Interviewer: The target is excinuclease ABC subunit C from Cyanophyceae: MQLEEEAQTILNRLSLMPFDECYPLSREFRNMPAVGGLYAVRHRAEGILYIGLAVSLRRRFRDNGHKAFFWAFLDCYSPFDIRIAVELLTIQSFREGDRLETLMIRSAQPRYNVRKKREE

The starting minibinder is: MSEEEREEEKRREKEEYRKELIKALRRWLEKLDDYEVQDPEEAELKEEIRAYLEDLLEEAEAQ

Modelled complex:
């Protein structure tokens, strides 16, 4: 499978995951896996707001918030409407994680990603 | 620009970010409080979200 096809497959899974199955904002993110993966910060109605890559998904969201949440706060979105979809990566897939993230960002053009959107 | 001026600019930018974050968190907590829950599962989620936002606000205010 070409890396571009893999990236689109992952993006589709993140986009289509039922919103109720995505991780809500939680004090400790207890149910989020402590492994590496790609993630999408999702809005219930508007779709993917941010795409990222983390070595530990749980740690990524446990600290002093995520920058995408700051922008969602400023855009007056409801906290009930923000959840996180994740795609766990094997050690092998994680080696290509940065490239996968870049391809997904270029394809989805998430509102809150500033870098990696287009190279022209 | 001197090193002192560069460090002062960084402190000023950090303080402005902190102030905006506090304002945003307070607005989000207000919006959460105004949300009319539809069932007990939503009530539980509302409280989980509130706890998360309050922890972030406490940390931001402690700076």
């Amino acid at each position: 499978m070409q890396l571009e096809e893999e990236a689109q497959t992952i993006l589709n899974r993140l986009s289509l995951m039922p919103f109720d199955e995505c991780y809500p904002l939680s004090r400790e993110f207890r149910n989020m896996p402590a492994v590496g993966g790609l993630y999408a910060v999702r809005h219930r109605a508007e779709g993917i707001l941010y795409i990222g890559l983390a070595v530990s998904l749980r740690r990524r969201f446990r600290d002093n918030g995520h920058k995408a949440f700051f922008w969602a706060f400023l855009d007056c979105y409801s906290p009930f409407d923000i959840r996180i979809a994740v795609e766990l990566l094997t050690i092998q897939s994680f080696r290509e994680g940065d490239r996968l993230e870049t391809l997904m960002i270029r394809s989805a053009q998430p509102r809150y990603n500033v870098r990696k959107k287009r190279e022209e | 620009m001197s090193e002192e001026e560069r460090e002062e600019e960084k402190r000023r930018e950090k303080e402005e970010y902190r102030k905006e974050l506090i304002k945003a968190l307070r607005r989000w907590l207000e919006k959460l409080d105004d949300y009319e829950v539809q069932d007990p599962e939503e009530a539980e989620l509302k409280e989980e979200i509130r706890a998360y936002l309050e922890d972030l606000l406490e940390e931001a205010e402690a700076q």

Designer: All structures and binding effects here are model predictions, so experiments might show something different.

Interviewer: What does I49->K, in the binder's second helix, do?

Designer: It ranks lower. A branched hydrocarbon becomes a charged chain, but neither version has a reliable placement on the target, so contacts can't explain the loss. The starting design remains the parent sequence, our best so far.

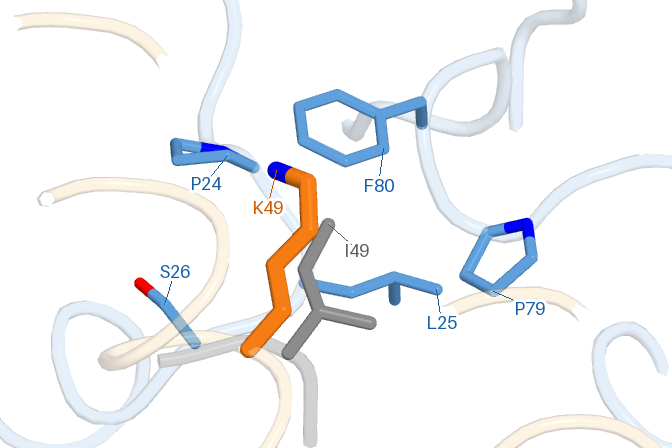
Binder change I49->K is shown near target L25, P79 and F80, with the old side chain gray, the new one orange and target residues blue. Throughout, dashed lines are the polar contacts of just the one model drawn; the description keeps to bonds found in a majority of the models.

Interviewer: And A51->G, in the same helix?

Designer: That is a predicted gain. The binder now takes a defined position, with G51 just grazing target R27. Removing the methyl group may make room beside that arginine. G51 joins the parent sequence.

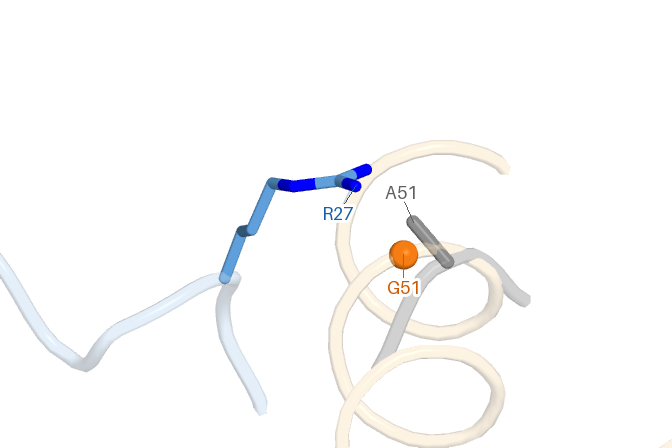
Binder change A51->G appears beside target R27.

Interviewer: How about L45->V + G51->D?

Designer: Predicted binding is weaker, and the placement becomes uncertain. Binder L45 rests against target P24 and F80, which the shorter valine may struggle to reach. Aspartate could in principle pair with target R27, but it also adds bulk at binder position 51. Either change could be responsible.

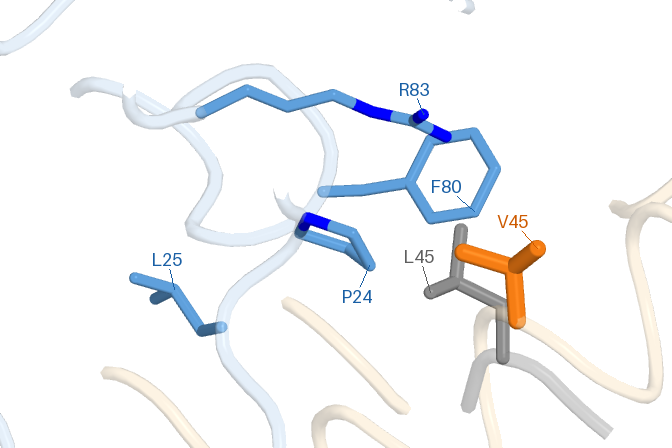
Binder change L45->V is shown with target P24, L25, F80 and R83.

Interviewer: What happens with E48->I + G51->Y?

Designer: A large predicted loss. Binder E48 lightly touches target L25, S26 and R27 in the parent sequence, while the mutant has no dependable fit. Isoleucine's side chain can't hydrogen-bond with that partly polar loop, and tyrosine may crowd target R27.

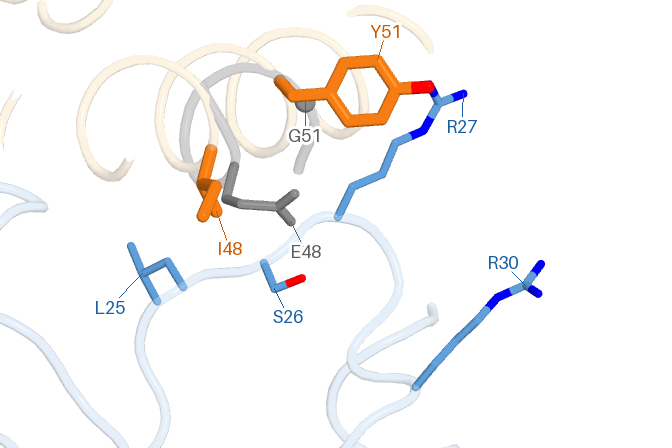
Binder changes E48->I + G51->Y appear with target L25, S26, R27 and R30.

Interviewer: Where does K46->G + Y52->Q land?

Designer: It ranks far lower, with no clear binding position. Binder Y52 nestles among target L25, S26, F29, F61 and F69 and hydrogen-bonds to the F61 backbone. Glutamine probably can't fill that largely aromatic pocket. Glycine also removes the binder K46 side chain that lies against target F80, and may loosen the helix.

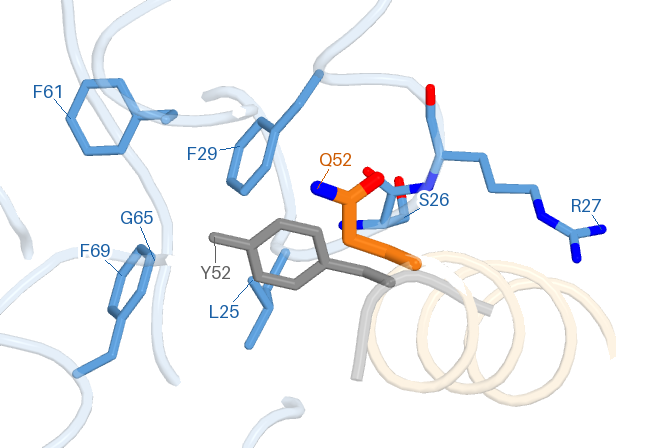
Binder change Y52->Q is shown among target L25, F29, F61 and F69.

Interviewer: What about two tyrosines, K46->Y + I49->Y?

Designer: They are predicted to be very harmful. Binder I49 sits against target L25, P79 and F80, and binder K46 also meets F80. The mutant can't be placed reliably. Although the patch is hydrophobic, the rings may be too bulky for it.

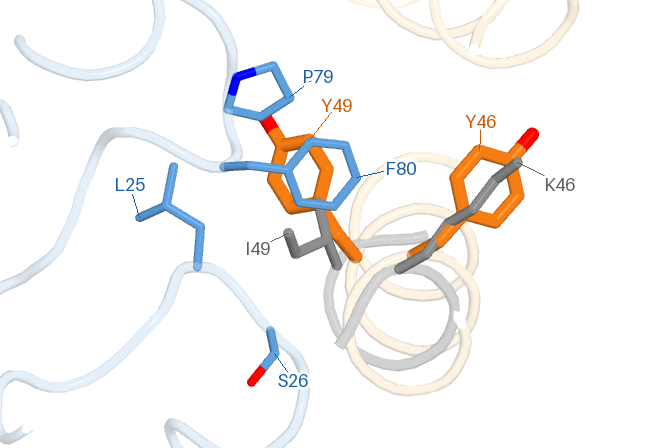
Binder changes K46->Y + I49->Y appear near target L25, P79 and F80.

Interviewer: And L25->K + E59->G, one change in each binder helix?

Designer: A predicted loss, leaving the docking uncertain. The binder's own L25 has no consistent target contact, and its E59 only brushes target N64, so contacts explain little. Lysine might disturb packing between the helices, or glycine might fray the second one.

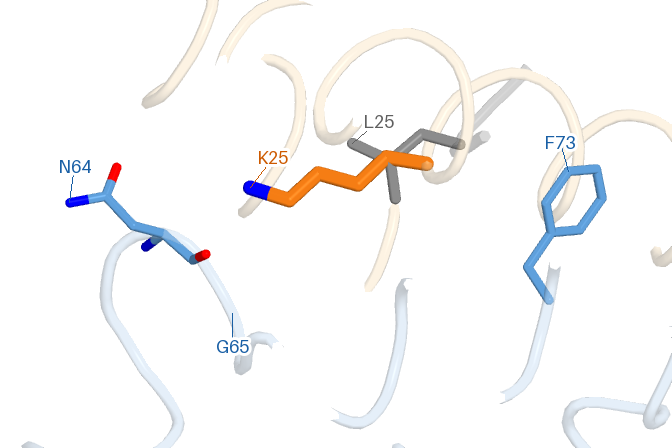
Binder change L25->K is shown with target N64, G65 and F73.

Interviewer: How does I49->T + Y52->K fare?

Designer: Predicted binding is much weaker, and no convincing arrangement emerges. The original binder residues together cover target L25, F29, F69, P79 and F80. A small polar side chain and a charged one probably suit that oily surface poorly.

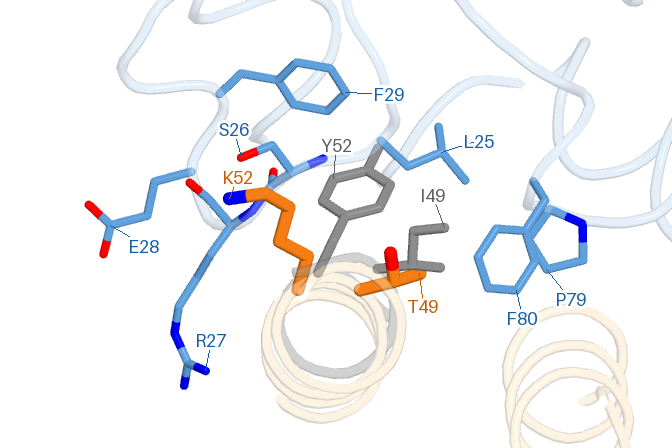
Binder changes I49->T + Y52->K are overlaid on the parent sequence's pose, near target L25, F29, P79 and F80.

Interviewer: What does Y52->T do alone?

Designer: It ranks far lower and loses its defined placement. This isolates binder position 52. Threonine keeps a hydroxyl, but is probably too short to reach the target F61 backbone or replace the ring against target F29 and F69.

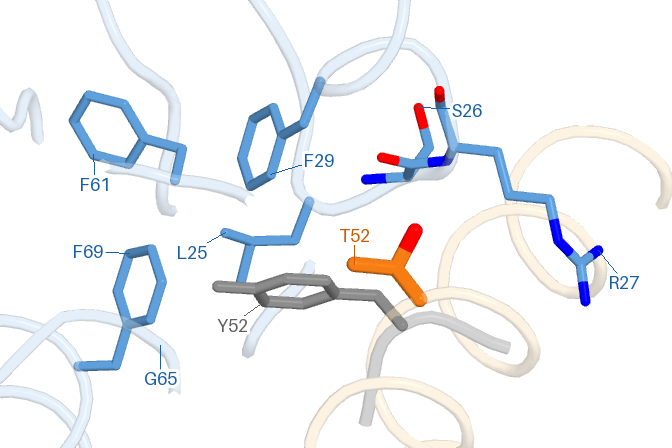
Binder change Y52->T appears among target L25, F29, F61 and F69.

Interviewer: Suppose we take K46->A + G51->A.

Designer: That mutant ranks lower, though it stays docked. Binder A46 still touches target F80, and A51 presses more closely on target R27 than glycine does. Binder E48 gains packing against target S26, while Y52 loses its packing against target F61. The restored methyl may shift the helix, consistent with the earlier preference for glycine, but K46->A could contribute.

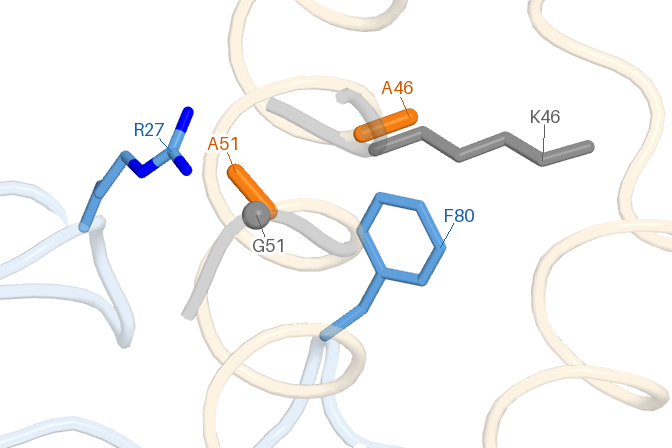
Binder changes K46->A + G51->A are shown with target R27 and F80.

Interviewer: What comes of Y35->L + D55->P?

Designer: The pair is predicted to be harmful. Y35, in the binder's connecting loop, leans on target F80, and binder D55 forms a salt bridge with target R27. The mutant's position is unresolved. Proline removes the charge and may kink the second helix, while leucine gives up an aromatic contact.

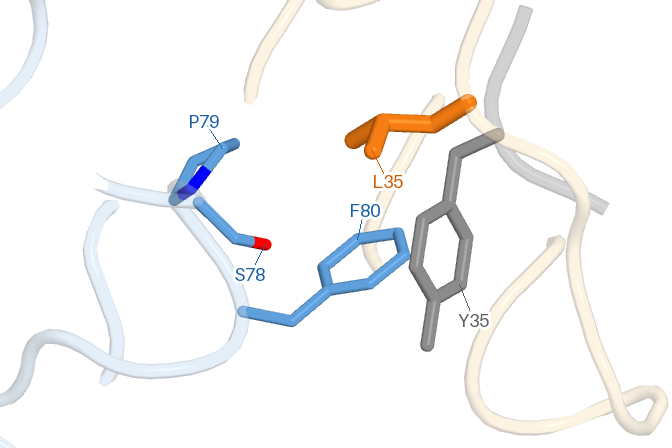
Binder change Y35->L appears beside target S78, P79 and F80.

Interviewer: And Q38->E + L56->D?

Designer: A large predicted loss, without a trustworthy docking. Binder Q38, in the loop, makes no lasting target contact, whereas L56 lies against target G65. Glycine leaves the backbone exposed, and burying aspartate there could be costly, though the two changes aren't separated.

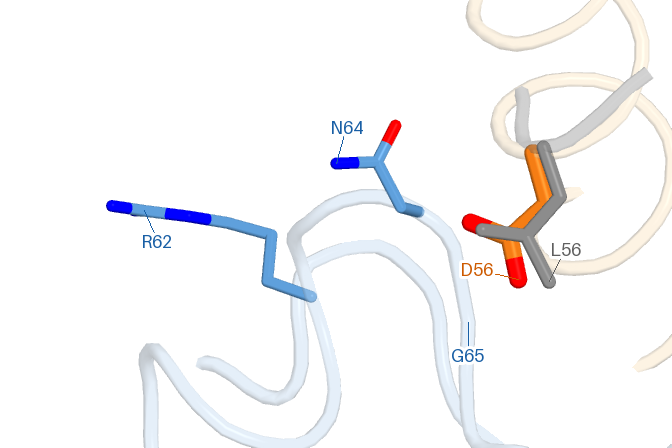
Binder change L56->D is overlaid on the parent sequence's pose, beside target R62, N64 and G65.

Interviewer: What about L21->A + L32->V, in the first helix?

Designer: That mutant ranks far higher and becomes the parent sequence. Binder L21 skims target N64 and F70, while A21 skims only F70. Binder V32 keeps leucine's contact with target F80, and K31 gains one with target P79. Smaller side chains may let the helix settle better, but these modest differences don't fully explain so large a gain, and neither change can be credited alone.

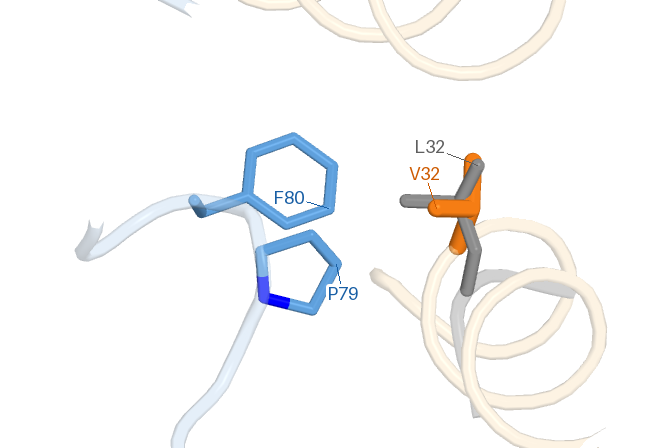
Binder change L32->V is shown with target P79 and F80.

Interviewer: Staying in that helix, how does Y17->Q + E20->W do?

Designer: Predicted binding is far weaker. In the parent sequence, binder Y17 lies along target K67 and E20 against target F70, while the mutant has no well-defined position. Glutamine offers less packing surface than tyrosine, and tryptophan may be too large beside F70.

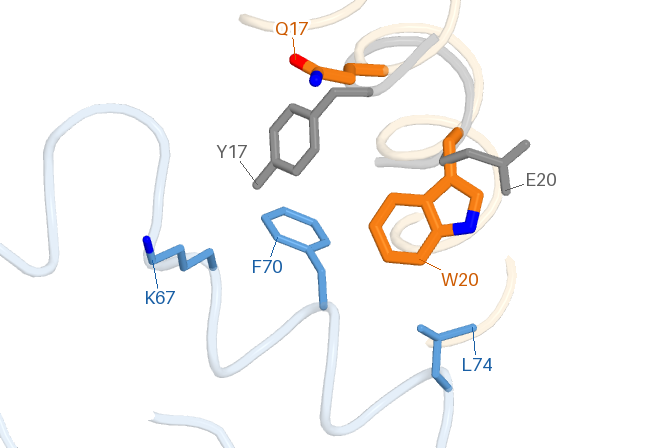
Binder changes Y17->Q + E20->W appear with target K67, F70 and L74.

Interviewer: And A24->I + Y52->Q?

Designer: It is predicted to be very harmful, and its placement is unclear. Binder A24 fits against target F70 and F73, where isoleucine may be crowded. Losing binder Y52 probably also empties the aromatic pocket, in line with the other replacements there.

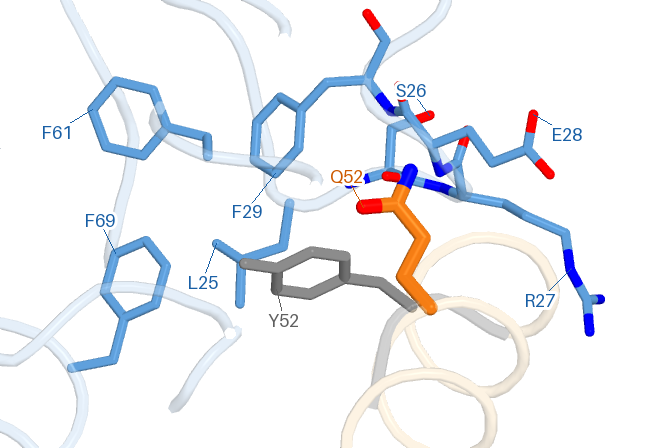
Binder change Y52->Q is overlaid on the parent sequence's pose, among target L25, F29, F61 and F69.

Interviewer: How does K46->L + I49->V compare?

Designer: It ranks much lower, with no reliable fit. Valine is only one carbon smaller than binder I49, yet may leave a gap against target L25, P79 and F80. Leucine removes the charge of binder K46 and alters the shape facing target F80. Hydrophobicity alone seems insufficient for this pair.

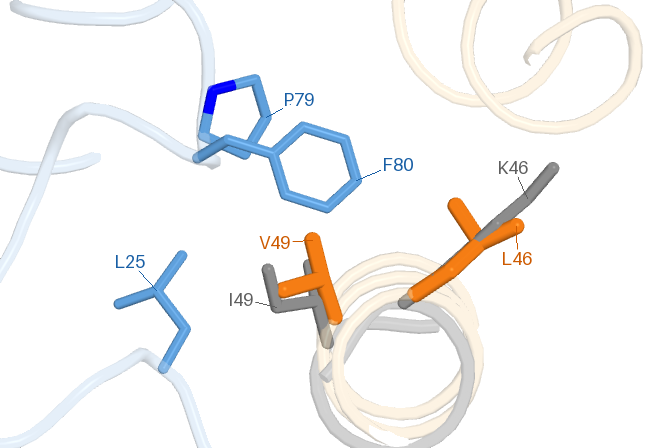
Binder changes K46->L + I49->V are shown near target L25, P79 and F80.

Interviewer: What does D55->W do?

Designer: It brings a large predicted loss. Binder D55 pairs with target R27, although it also lies near the like-charged target E28. Tryptophan rests against target R27 and R62 but can't form the salt bridge. The charge pairing appears to be worth more than the added packing.

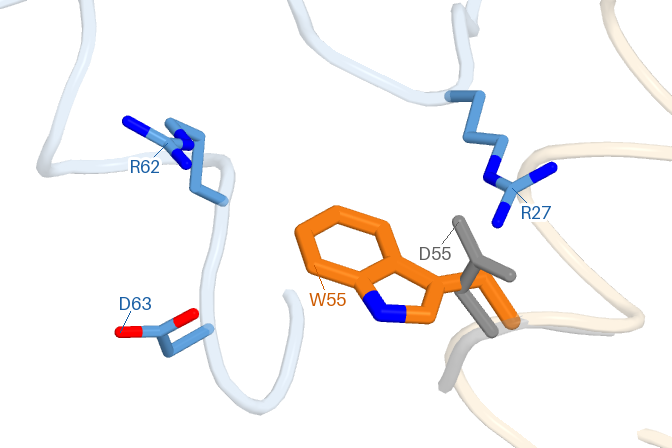
Binder change D55->W appears with target R27, R62 and D63.

Interviewer: And A24->G + K31->M?

Designer: That pair is predicted to be helpful, and both changes are kept. Binder A24 contacts target F70 and F73, whereas G24 only grazes F73. Binder M31 gives up lysine's hydrogen bond to the target C76 backbone, but lies against target S78 as well as P79. Elsewhere, binder Y17 now meets target F70, and E59 hydrogen-bonds to the target N64 backbone. The helices may seat more snugly, though either change could drive that.

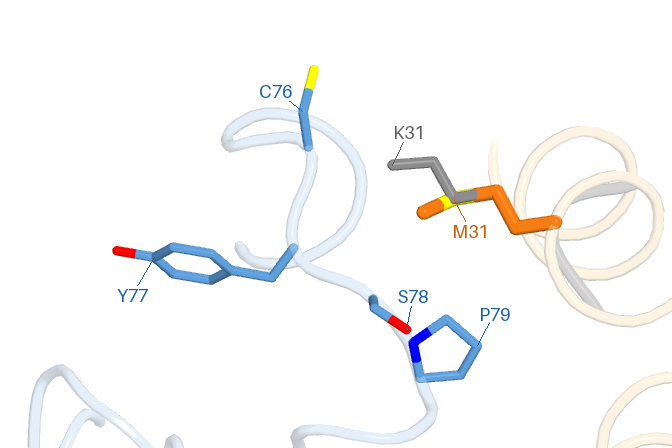
Binder change K31->M is shown with target C76, Y77, S78 and P79.

Interviewer: Which design comes out best overall?

Designer: The one carrying L21->A + A24->G + K31->M + L32->V + A51->G. It ranks far higher than the start, and its interface is predicted with confidence.

Its sequence is: MSEEEREEEKRREKEEYRKEAIKGLRRWLEMVDDYEVQDPEEAELKEEIRGYLEDLLEEAEAQ

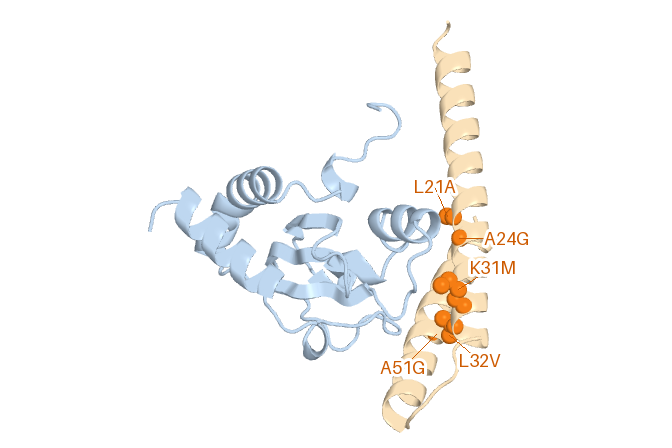
The whole final complex shows the target in pale blue and the binder in pale orange, with side chains that differ from the start as orange spheres.

Interviewer: So what does this target want from a binder?

Designer: The predictions favor a closely fitted hydrophobic center. Binder Y52 supplies a ring against target L25, F29 and F69, plus a hydrogen bond to the F61 backbone. Binder W28, never varied here, spans target L25, F69, A72, F73, P79 and I82 and hydrogen-bonds to the Y77 backbone. Around target P79 and F80, the binder presents nonpolar surfaces from M31, V32, Y35, L45, I49, L53 and the long chain of K46. Binder Y17 and E20 cover target F70.

At the edges, they favor matched polar groups: binder D55 pairing with target R27, E48 hydrogen-bonding to target S26 and the R27 backbone, and E59 reaching the target N64 backbone. They also favor glycine at binder position 51 and, on the evidence of paired changes only, smaller residues at 21, 24 and 32.

They argue most directly against replacing binder Y52 or trading the D55 charge for bulk. Paired changes also caution against reshaping binder K46 and I49, putting a charge at 56, or introducing proline into the second helix.